The target is an S1 motif domain-containing protein from Actinomycetes.

Target sequence: MDGCAGGPLGVVGPLDGPWLGRAAEGVEVGQRITAEVLSVDAERGRVLLSMAATEHRELWQFLKGLRCGDILSGTVAAIESFGVFVSLDDGPRHPVFPGVGFITFPELSWRRFEDPSEVVEVGRHVSCEFLHFDTWNGEARLSLRALRPDPFAVFAESTDVGQTLRGRVTKLVPFGAFVQVGDGIEGLVHLDELARVPVEAPEQVVRVDDEVSVVVLEIDTQRRRLLLSLRRV

Starting minibinder sequence: MKSKFDEFDEQQEEEEEILDILLEILKILFYYYFKFKRRGKKNSKEFKIIEALIEILEEFILIFFPEYQKIKR

Predicted starting complex, target first:
């Protein structure tokens, strides 16, 4: 911090200090530090610094050498309420977390699940795609689902507008009903498409868990949106 | 067109942002949880405070974001 006296202000984030402590904790005004430049914000006159890059040099260099799309293997080390830690087969250990790899719950599967144990378990060996180096936490952010085809893209390639599908009503909202028509594929039936006669609420026509036939109105691959019709069946 | 479907998506995005913030706070609390556990300081006042905060925040998430996939420890 004081190493930038008379120049642009260097900013050290909470985990960009020693990873064993906060940047402000254990650092005093006038203290000399060693840090690596992470980025420069010329508009604000700020330089983002990391002390962890110099104190955990082996880990930092390992993570910095990874590229988006790299395939990494490891063992699930912990499943927590905010995500999954992976102990990588190669590279150094994390000084604090139980694994250098980290998978957020959305990156575990393209399918919804109620419990991460439906997808992975502690001790399981997995292969994941590297997304990016999280310099804040000193982690490799990983995706398990990236190694599987996106089911919406597969559905879009094999399904035509105007096609009739069987589905199950999964959720009712003020503007319509959501209908699952495939594994990992859900579409919306708008109020105007529930019945030929105007309805004020979807409960007037359907209930959750009803099995229905629907017609595909629109498939938007970019937004991953599927519009369906009940009345046109 | 800005449909009712778009309005639903906007509300869901706001709730997901709040949830994401809460999950990052949890990760910070677990950083210190693992730090104390690795050092064998499970009986410390600091560790007990961290455990209490984790428990409170996990219960808050369970109550206000019931569809979030959560593991009870």
């Amino acid at each position: 911090m004081d190493g930038c006296a008379g120049g642009p202000l260097g900013v050290v984030g909470p985990l960009d200090g020693p990873w064993l402590g906060r940047a402000a904790e254990g650092v005093e005004v006038g203290q000399r530090i060693t840090a690596e430049v992470l980025s420069v914000d010329a508009e604000r006159g700020r330089v983002l610094l990391s002390m962890a890059a110099t104190e955990h040099r082996e880990l930092w260099q390992f993570l910095k050498g990874l590229r988006c799309g790299d395939i990494l293997s490891g063992t699930v080390a912990a499943i927590e309420s905010f995500g999954v830690f992976v102990s990588l087969d190669d590279g150094p250990r994390h000084p604090v977390f139980p694994g250098v790899g980290f998978i957020t719950f959305p990156e575990l599967s393209w399918r919804r699940f109620e419990d991460p144990s439906e997808v992975v378990e502690v001790g399981r060996h997995v292969s994941c795609e590297f997304l990016h180096f999280d310099t804040w936490n000193g982690e490799a952010r990983l995706s398990l689902r990236a190694l599987r085809p996106d089911p919406f893209a597969v559905f879009a390639e094999s399904t035509d507008v105007g096609q009739t599908l069987r589905g199950r009503v999964t959720k009712l909202v003020p503007f319509g009903a959501f209908v699952q028509v495939g594994d990992g594929i859900e579409g919306l039936v708008h109020l105007d498409e529930l019945a030929r006669v105007p309805v004020e609420a979807p409960e007037q026509v359907v209930r959750v868990d009803d099995e229905v036939s629907v017609v595909v109105l629109e498939i938007d691959t970019q937004r991953r949106r599927l519009l369906l019709s009940l009345r046109r069946v | 067109m800005k449909s009712k479907f778009d309005e639903f998506d906007e509300q869901q995005e706001e709730e997901e942002e709040i949830l994401d913030i809460l999950l990052e706070i949890l990760k910070i609390l677990f950083y210190y949880y693992f730090k104390f556990k690795r050092r064998g300081k499970k009986n410390s006042k600091e560790f007990k405070i961290i455990e209490a905060l984790i428990e409170i925040l996990e219960e808050f998430i369970l109550i206000f974001f019931p569809e979030y996939q959560k593991i009870k420890r």

All structures and effects on binding described here come from computed models of the complex, not from measurement.

The first mutant, K27Y/F30Y, is compared with the starting binder as the reference. Binder K27 lies against target F82, F85, F97 and F102 and forms a salt bridge with E139, while binder F30 rests on target E80 and F82. The mutant is a poorer predicted binder. It cannot be placed reliably on the target, so its contacts are unknown. Losing the lysine's charge pair may matter, but neither mutation is isolated.

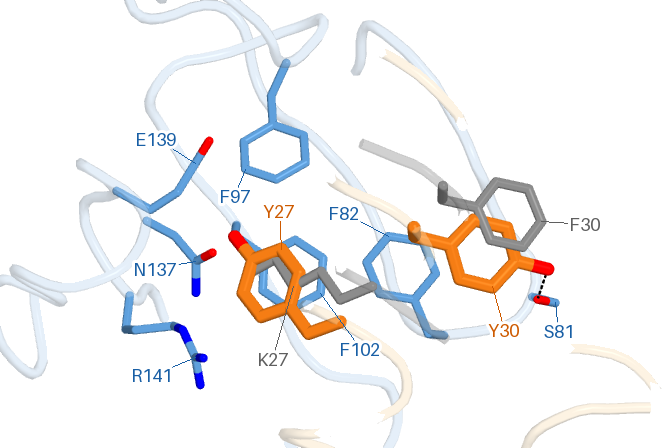
K27Y/F30Y, with old side chains in gray, new ones in orange and target residues, including F82, F97, F102 and E139, in blue. Dashes in these pictures mark polar contacts in a single prediction; only those that persist from model to model count as bonds in the text.

F5L/F8Y alters the start of the first helix, where F5 touches target F178, L188 and R225, and F8 touches target V173, F175 and F178. This is a better predicted binder and becomes the reference. L5 keeps the old contacts and adds target F175, while Y8 stays on both phenylalanines and hydrogen bonds to target K171. The leucine's fit, the new hydroxyl or both could account for the gain.

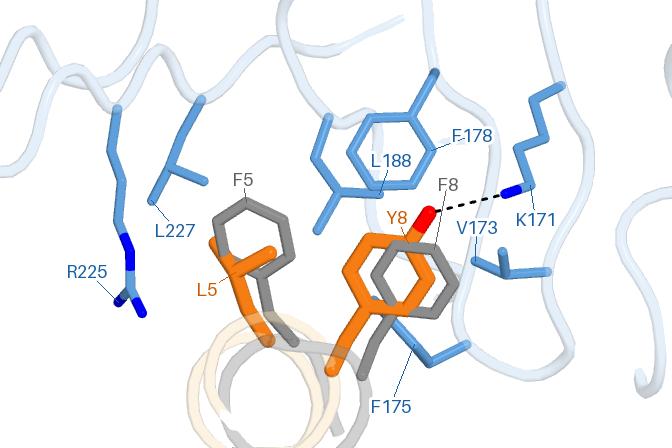
F5L/F8Y beside target K171, F175, F178 and L188.

D6Q/D9S replaces two aspartates with neutral residues. Both form salt bridges with target R225, and D6 also reaches target R223. The result is a far poorer predicted binder. No dependable binding geometry emerges, which suggests that negative charge facing these arginines helps anchor the helix, although the share of each aspartate is unresolved.

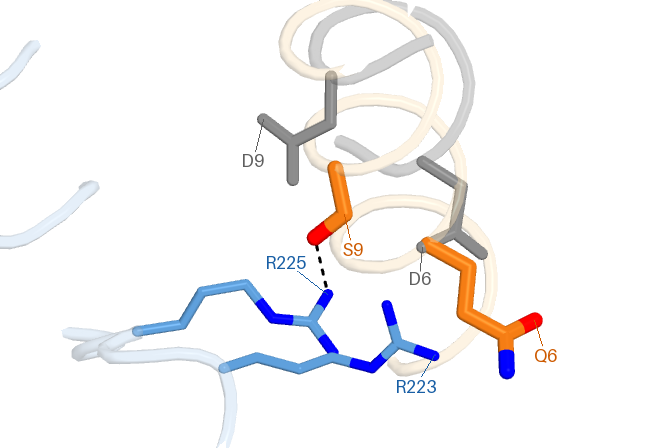
D6Q/D9S with target R223 and R225.

In E24D/L26M, the original glutamate pairs with target R141 while lying near the like-charged D134, and the leucine touches target S81 and F82. The pair gives a poorer predicted binder. D24 keeps the salt bridge and M26 keeps F82, but target S81 loses both its contact with position 26 and its backbone hydrogen bond with binder Y68. A looser fit around S81 is a plausible cause.

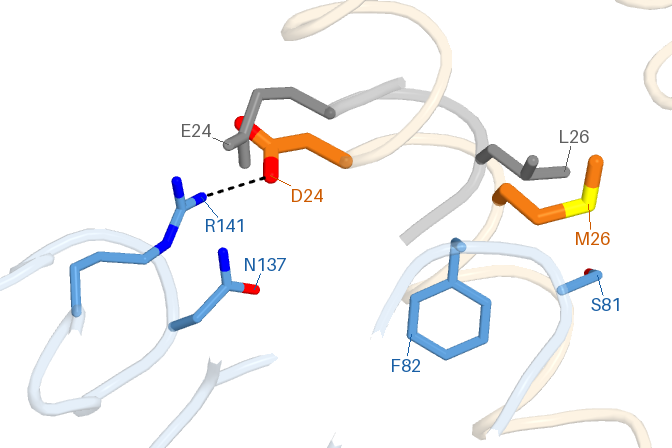
E24D/L26M near target S81, F82, N137 and R141.

I71H falls in the binder's C-terminal loop, where the isoleucine contacts target I79, E80, F105 and P116. The mutant is a comparable predicted binder, and the reference stays. H71 lies against target R112 instead, and binder Y31 and Q69 lose hydrogen bonds to the target backbone. The contacts do not explain why this costs so little.

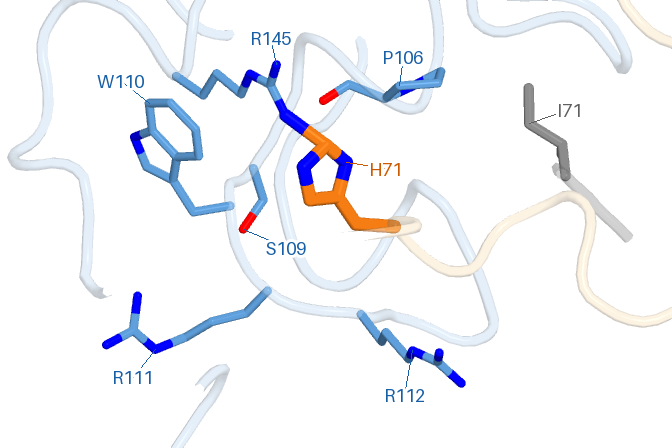
I71H, with the old binder laid onto the new pose, near target W110, R111 and R112.

K70Y changes the neighbouring lysine, which only grazes target E114. A better predicted binder results and is adopted as the reference. Y70 settles against target F105, F113 and P116 and hydrogen bonds to the F113 backbone. The ring probably covers a nonpolar patch that the lysine left unused, outweighing packing lost at binder F30, Y31 and E58.

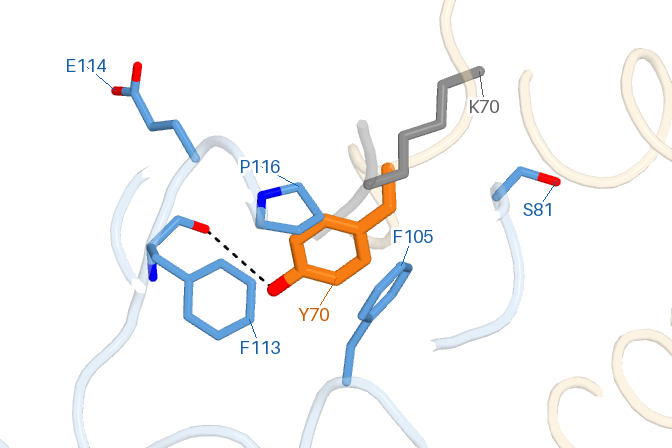
K70Y with target F105, F113, E114 and P116.

Y70E/K72M exchanges that tyrosine, seated on target F105, F113 and P116, along with K72, which forms a salt bridge with target D115. Relative to the reference, it is a poorer predicted binder. E70 leaves the patch and sits near the like-charged D115, while M72 touches target S81. Lost aromatic packing and a switch from attraction to repulsion may both contribute.

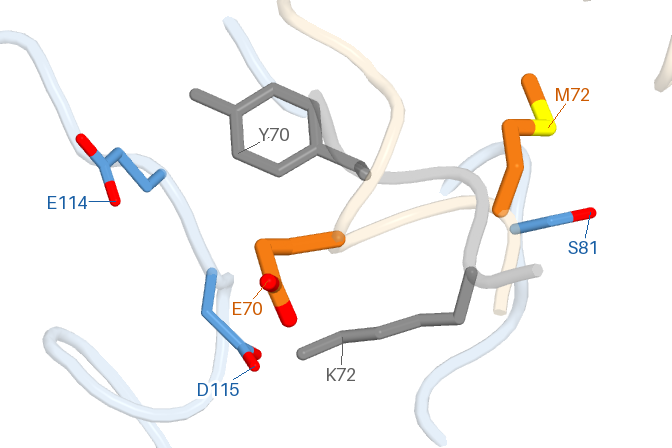
Y70E/K72M, with the old binder laid onto the new pose, beside target S81, E114 and D115.

F30W enlarges a binder ring that rests on target F82. This single mutation makes a poorer predicted binder. W30 still touches F82 and finds no new partner; elsewhere, binder Y31 gains target L20 and binder R38 loses its hydrogen bond to the target P95 backbone. The bulkier indole may shift the helix, though the contacts give no firm explanation.

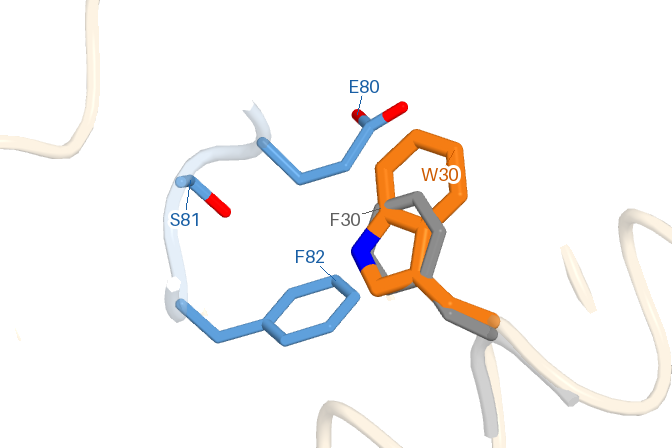
F30W next to target E80, S81 and F82.

R38F/Y68R changes two residues that hydrogen bond to the target backbone: R38 at P95 and V96, and Y68 at S81. Y68 also leans on target F105. The mutant is a much poorer predicted binder. F38 only brushes target V96, R68 scarcely reaches target R112, and binder Y70 loses its bond to target F113. A phenyl ring cannot replace arginine's hydrogen bond donors, and the losses at both sites probably add up.

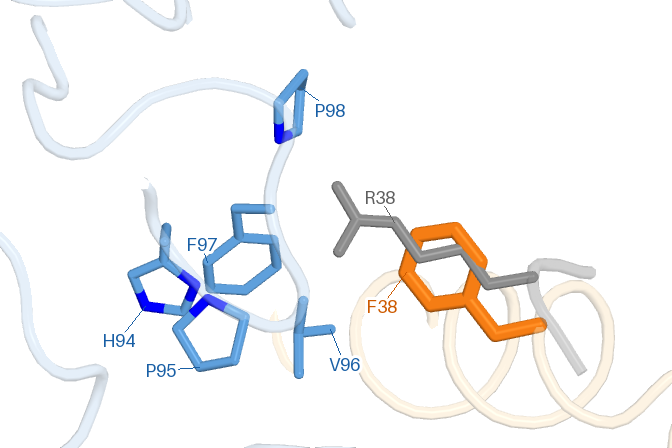
R38F beside target P95, V96 and F97.

F30M/R38M puts methionine in place of the ring on target F82 and the arginine bonded to target P95 and V96. It too is a far poorer predicted binder. The methionines keep contact with F82 and V96, respectively, but the backbone bonds vanish, and binder L5, L23 and K27 lose some packing. Nonpolar contact alone seems insufficient at position 38, although F30M may share the responsibility.

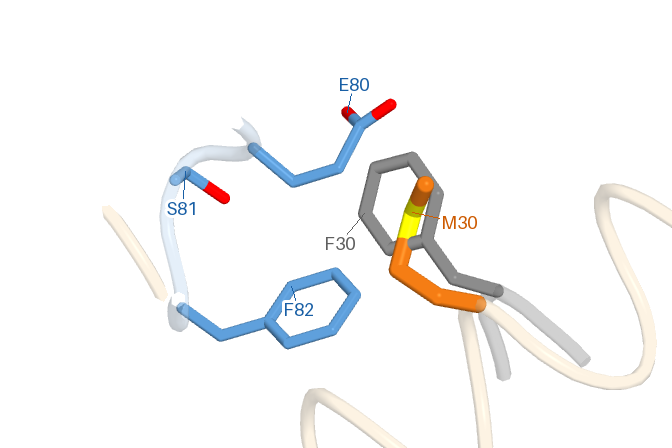
F30M with target E80, S81 and F82.

Y70L substitutes an aliphatic side chain for the tyrosine that covers target F105, F113 and P116 and bonds to the F113 backbone. Leucine yields a poorer predicted binder. L70 moves to target S81, and new contacts from binder Q69 and I71 do not compensate. Together with the lysine and glutamate variants, this suggests that the patch prefers tyrosine's ring, its hydroxyl or both.

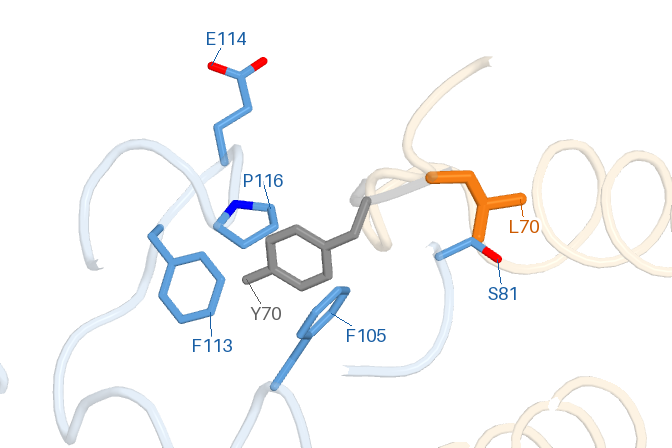
Y70L near target S81, F105, F113 and P116.

In Y8L/R38K, the outgoing tyrosine bonds to target K171 and lies on V173, F175 and F178, while the arginine bonds to the target backbone at P95 and V96. The combination is a far poorer predicted binder. L8 hardly reaches F175, K38 keeps only the P95 bond, and binder D6 loses target R223. Leucine probably covers too little surface, and lysine may not span the backbone as a guanidinium group does, but the effects cannot be separated.

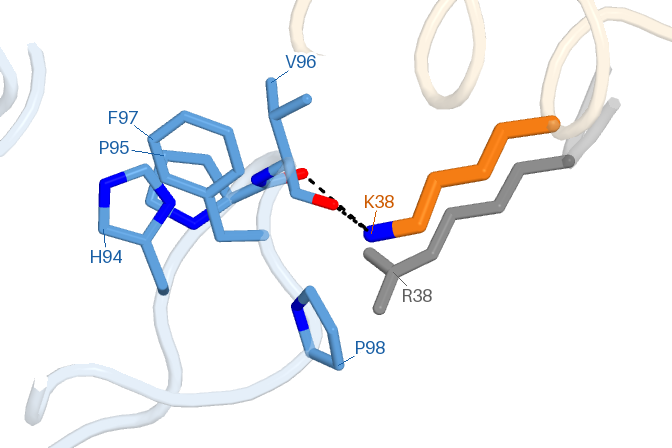
R38K beside target P95, V96 and F97.

F34Y/R39K alters a ring lying among target E80, F85, F97 and P98, and an arginine paired with target E25. The mutant is a better predicted binder and takes over as the reference. Y34 hydrogen bonds to E80 while staying on F97 and P98, and K39 has no persistent target contact. Binder F30 and Y31 also gain contact with target E80 and L20, respectively. The added hydroxyl is a plausible contributor, but neither mutation is tested alone.

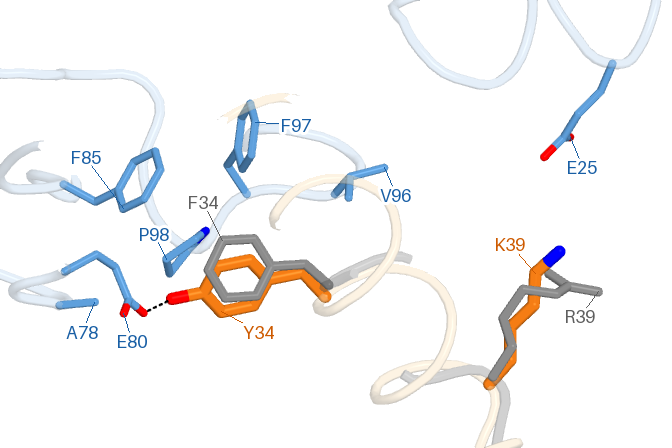
F34Y/R39K with target E25, E80, F85, F97 and P98.

L5A trims the leucine that sits among target F175, F178, L188 and R225. The alanine version is a poorer predicted binder. A5 touches only R225, and binder Y8 loses its hydrogen bond to target K171. A methyl group appears too small for a hydrophobic site that both leucine and phenylalanine can reach.

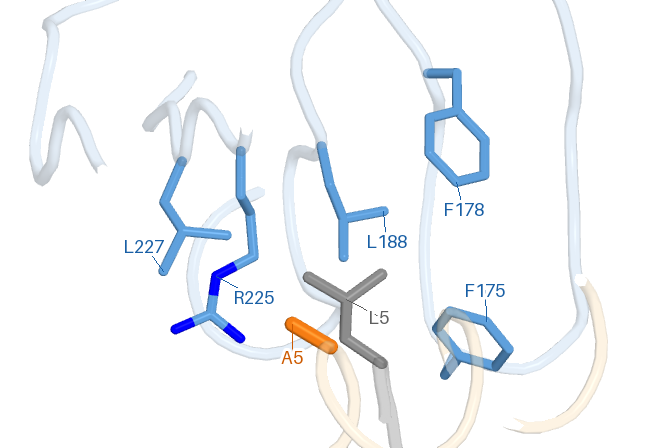
L5A among target F175, F178, L188 and R225.

D9E lengthens an acidic side chain that pairs with target R225. As a predicted binder, the mutant is about equal to the reference, which is retained. E9 makes the same salt bridge, so charge seems to matter more here than length.

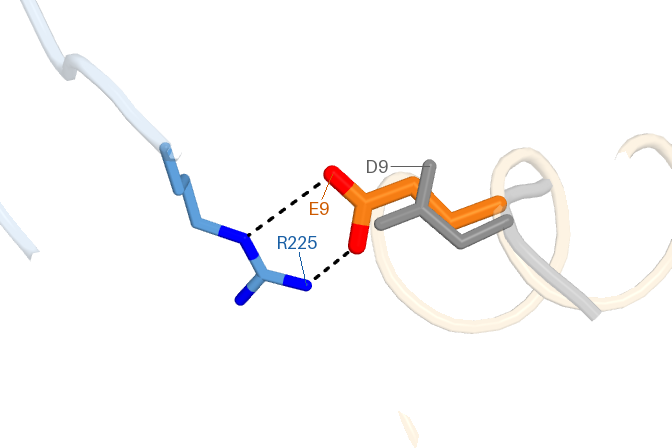
D9E facing target R225.

The best design overall carries F5L/F8Y/F34Y/R39K/K70Y. It is a far better predicted binder than the starting sequence, and its interface is modelled with confidence.

Final sequence: MKSKLDEYDEQQEEEEEILDILLEILKILFYYYYKFKRKGKKNSKEFKIIEALIEILEEFILIFFPEYQYIKR

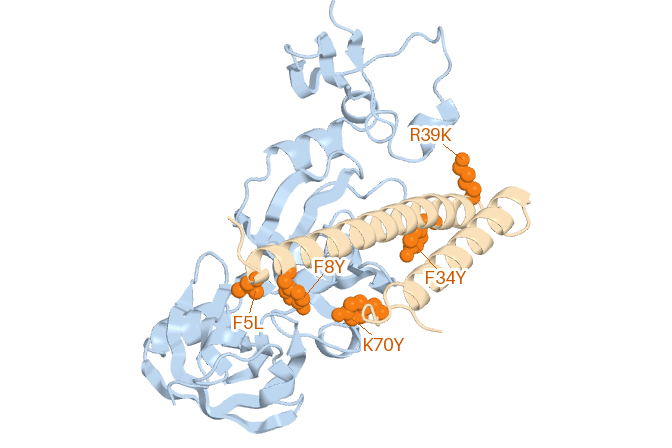
The whole final complex, with the target in pale blue, the binder in pale orange and side chains that differ from the start as orange spheres.

The predictions favor a binder that covers this target's exposed phenylalanines and makes polar bonds at their edges. Near target F175 and F178, they favor leucine at binder position 5 together with tyrosine at 8, which reaches target K171. Acidic residues at 6 and 9 meet target R223 and R225, with either aspartate or glutamate serving at 9.

Farther along the helix, the preferred binder surrounds target F82 with L23, L26, K27 and F30, and pairs E24 and K27 with target R141 and E139. Binder Y31, which is never varied, and Y34 lie on target F97, with Y34 also bonding to target E80. Arginine at 38 holds the target backbone around V96. In the binder's terminal loop, tyrosines at 68 and 70 share target F105 and bond to the backbone of S81 and F113, whereas position 71 tolerates histidine.

The models argue against alanine at 5, tryptophan at 30 and leucine at 70, each unfavorable alone, and against the pairs K27Y/F30Y, E24D/L26M and Y70E/K72M. The largest predicted losses come from neutralizing positions 6 and 9 together and from every mutant that replaces R38, although each of those also carries a second mutation.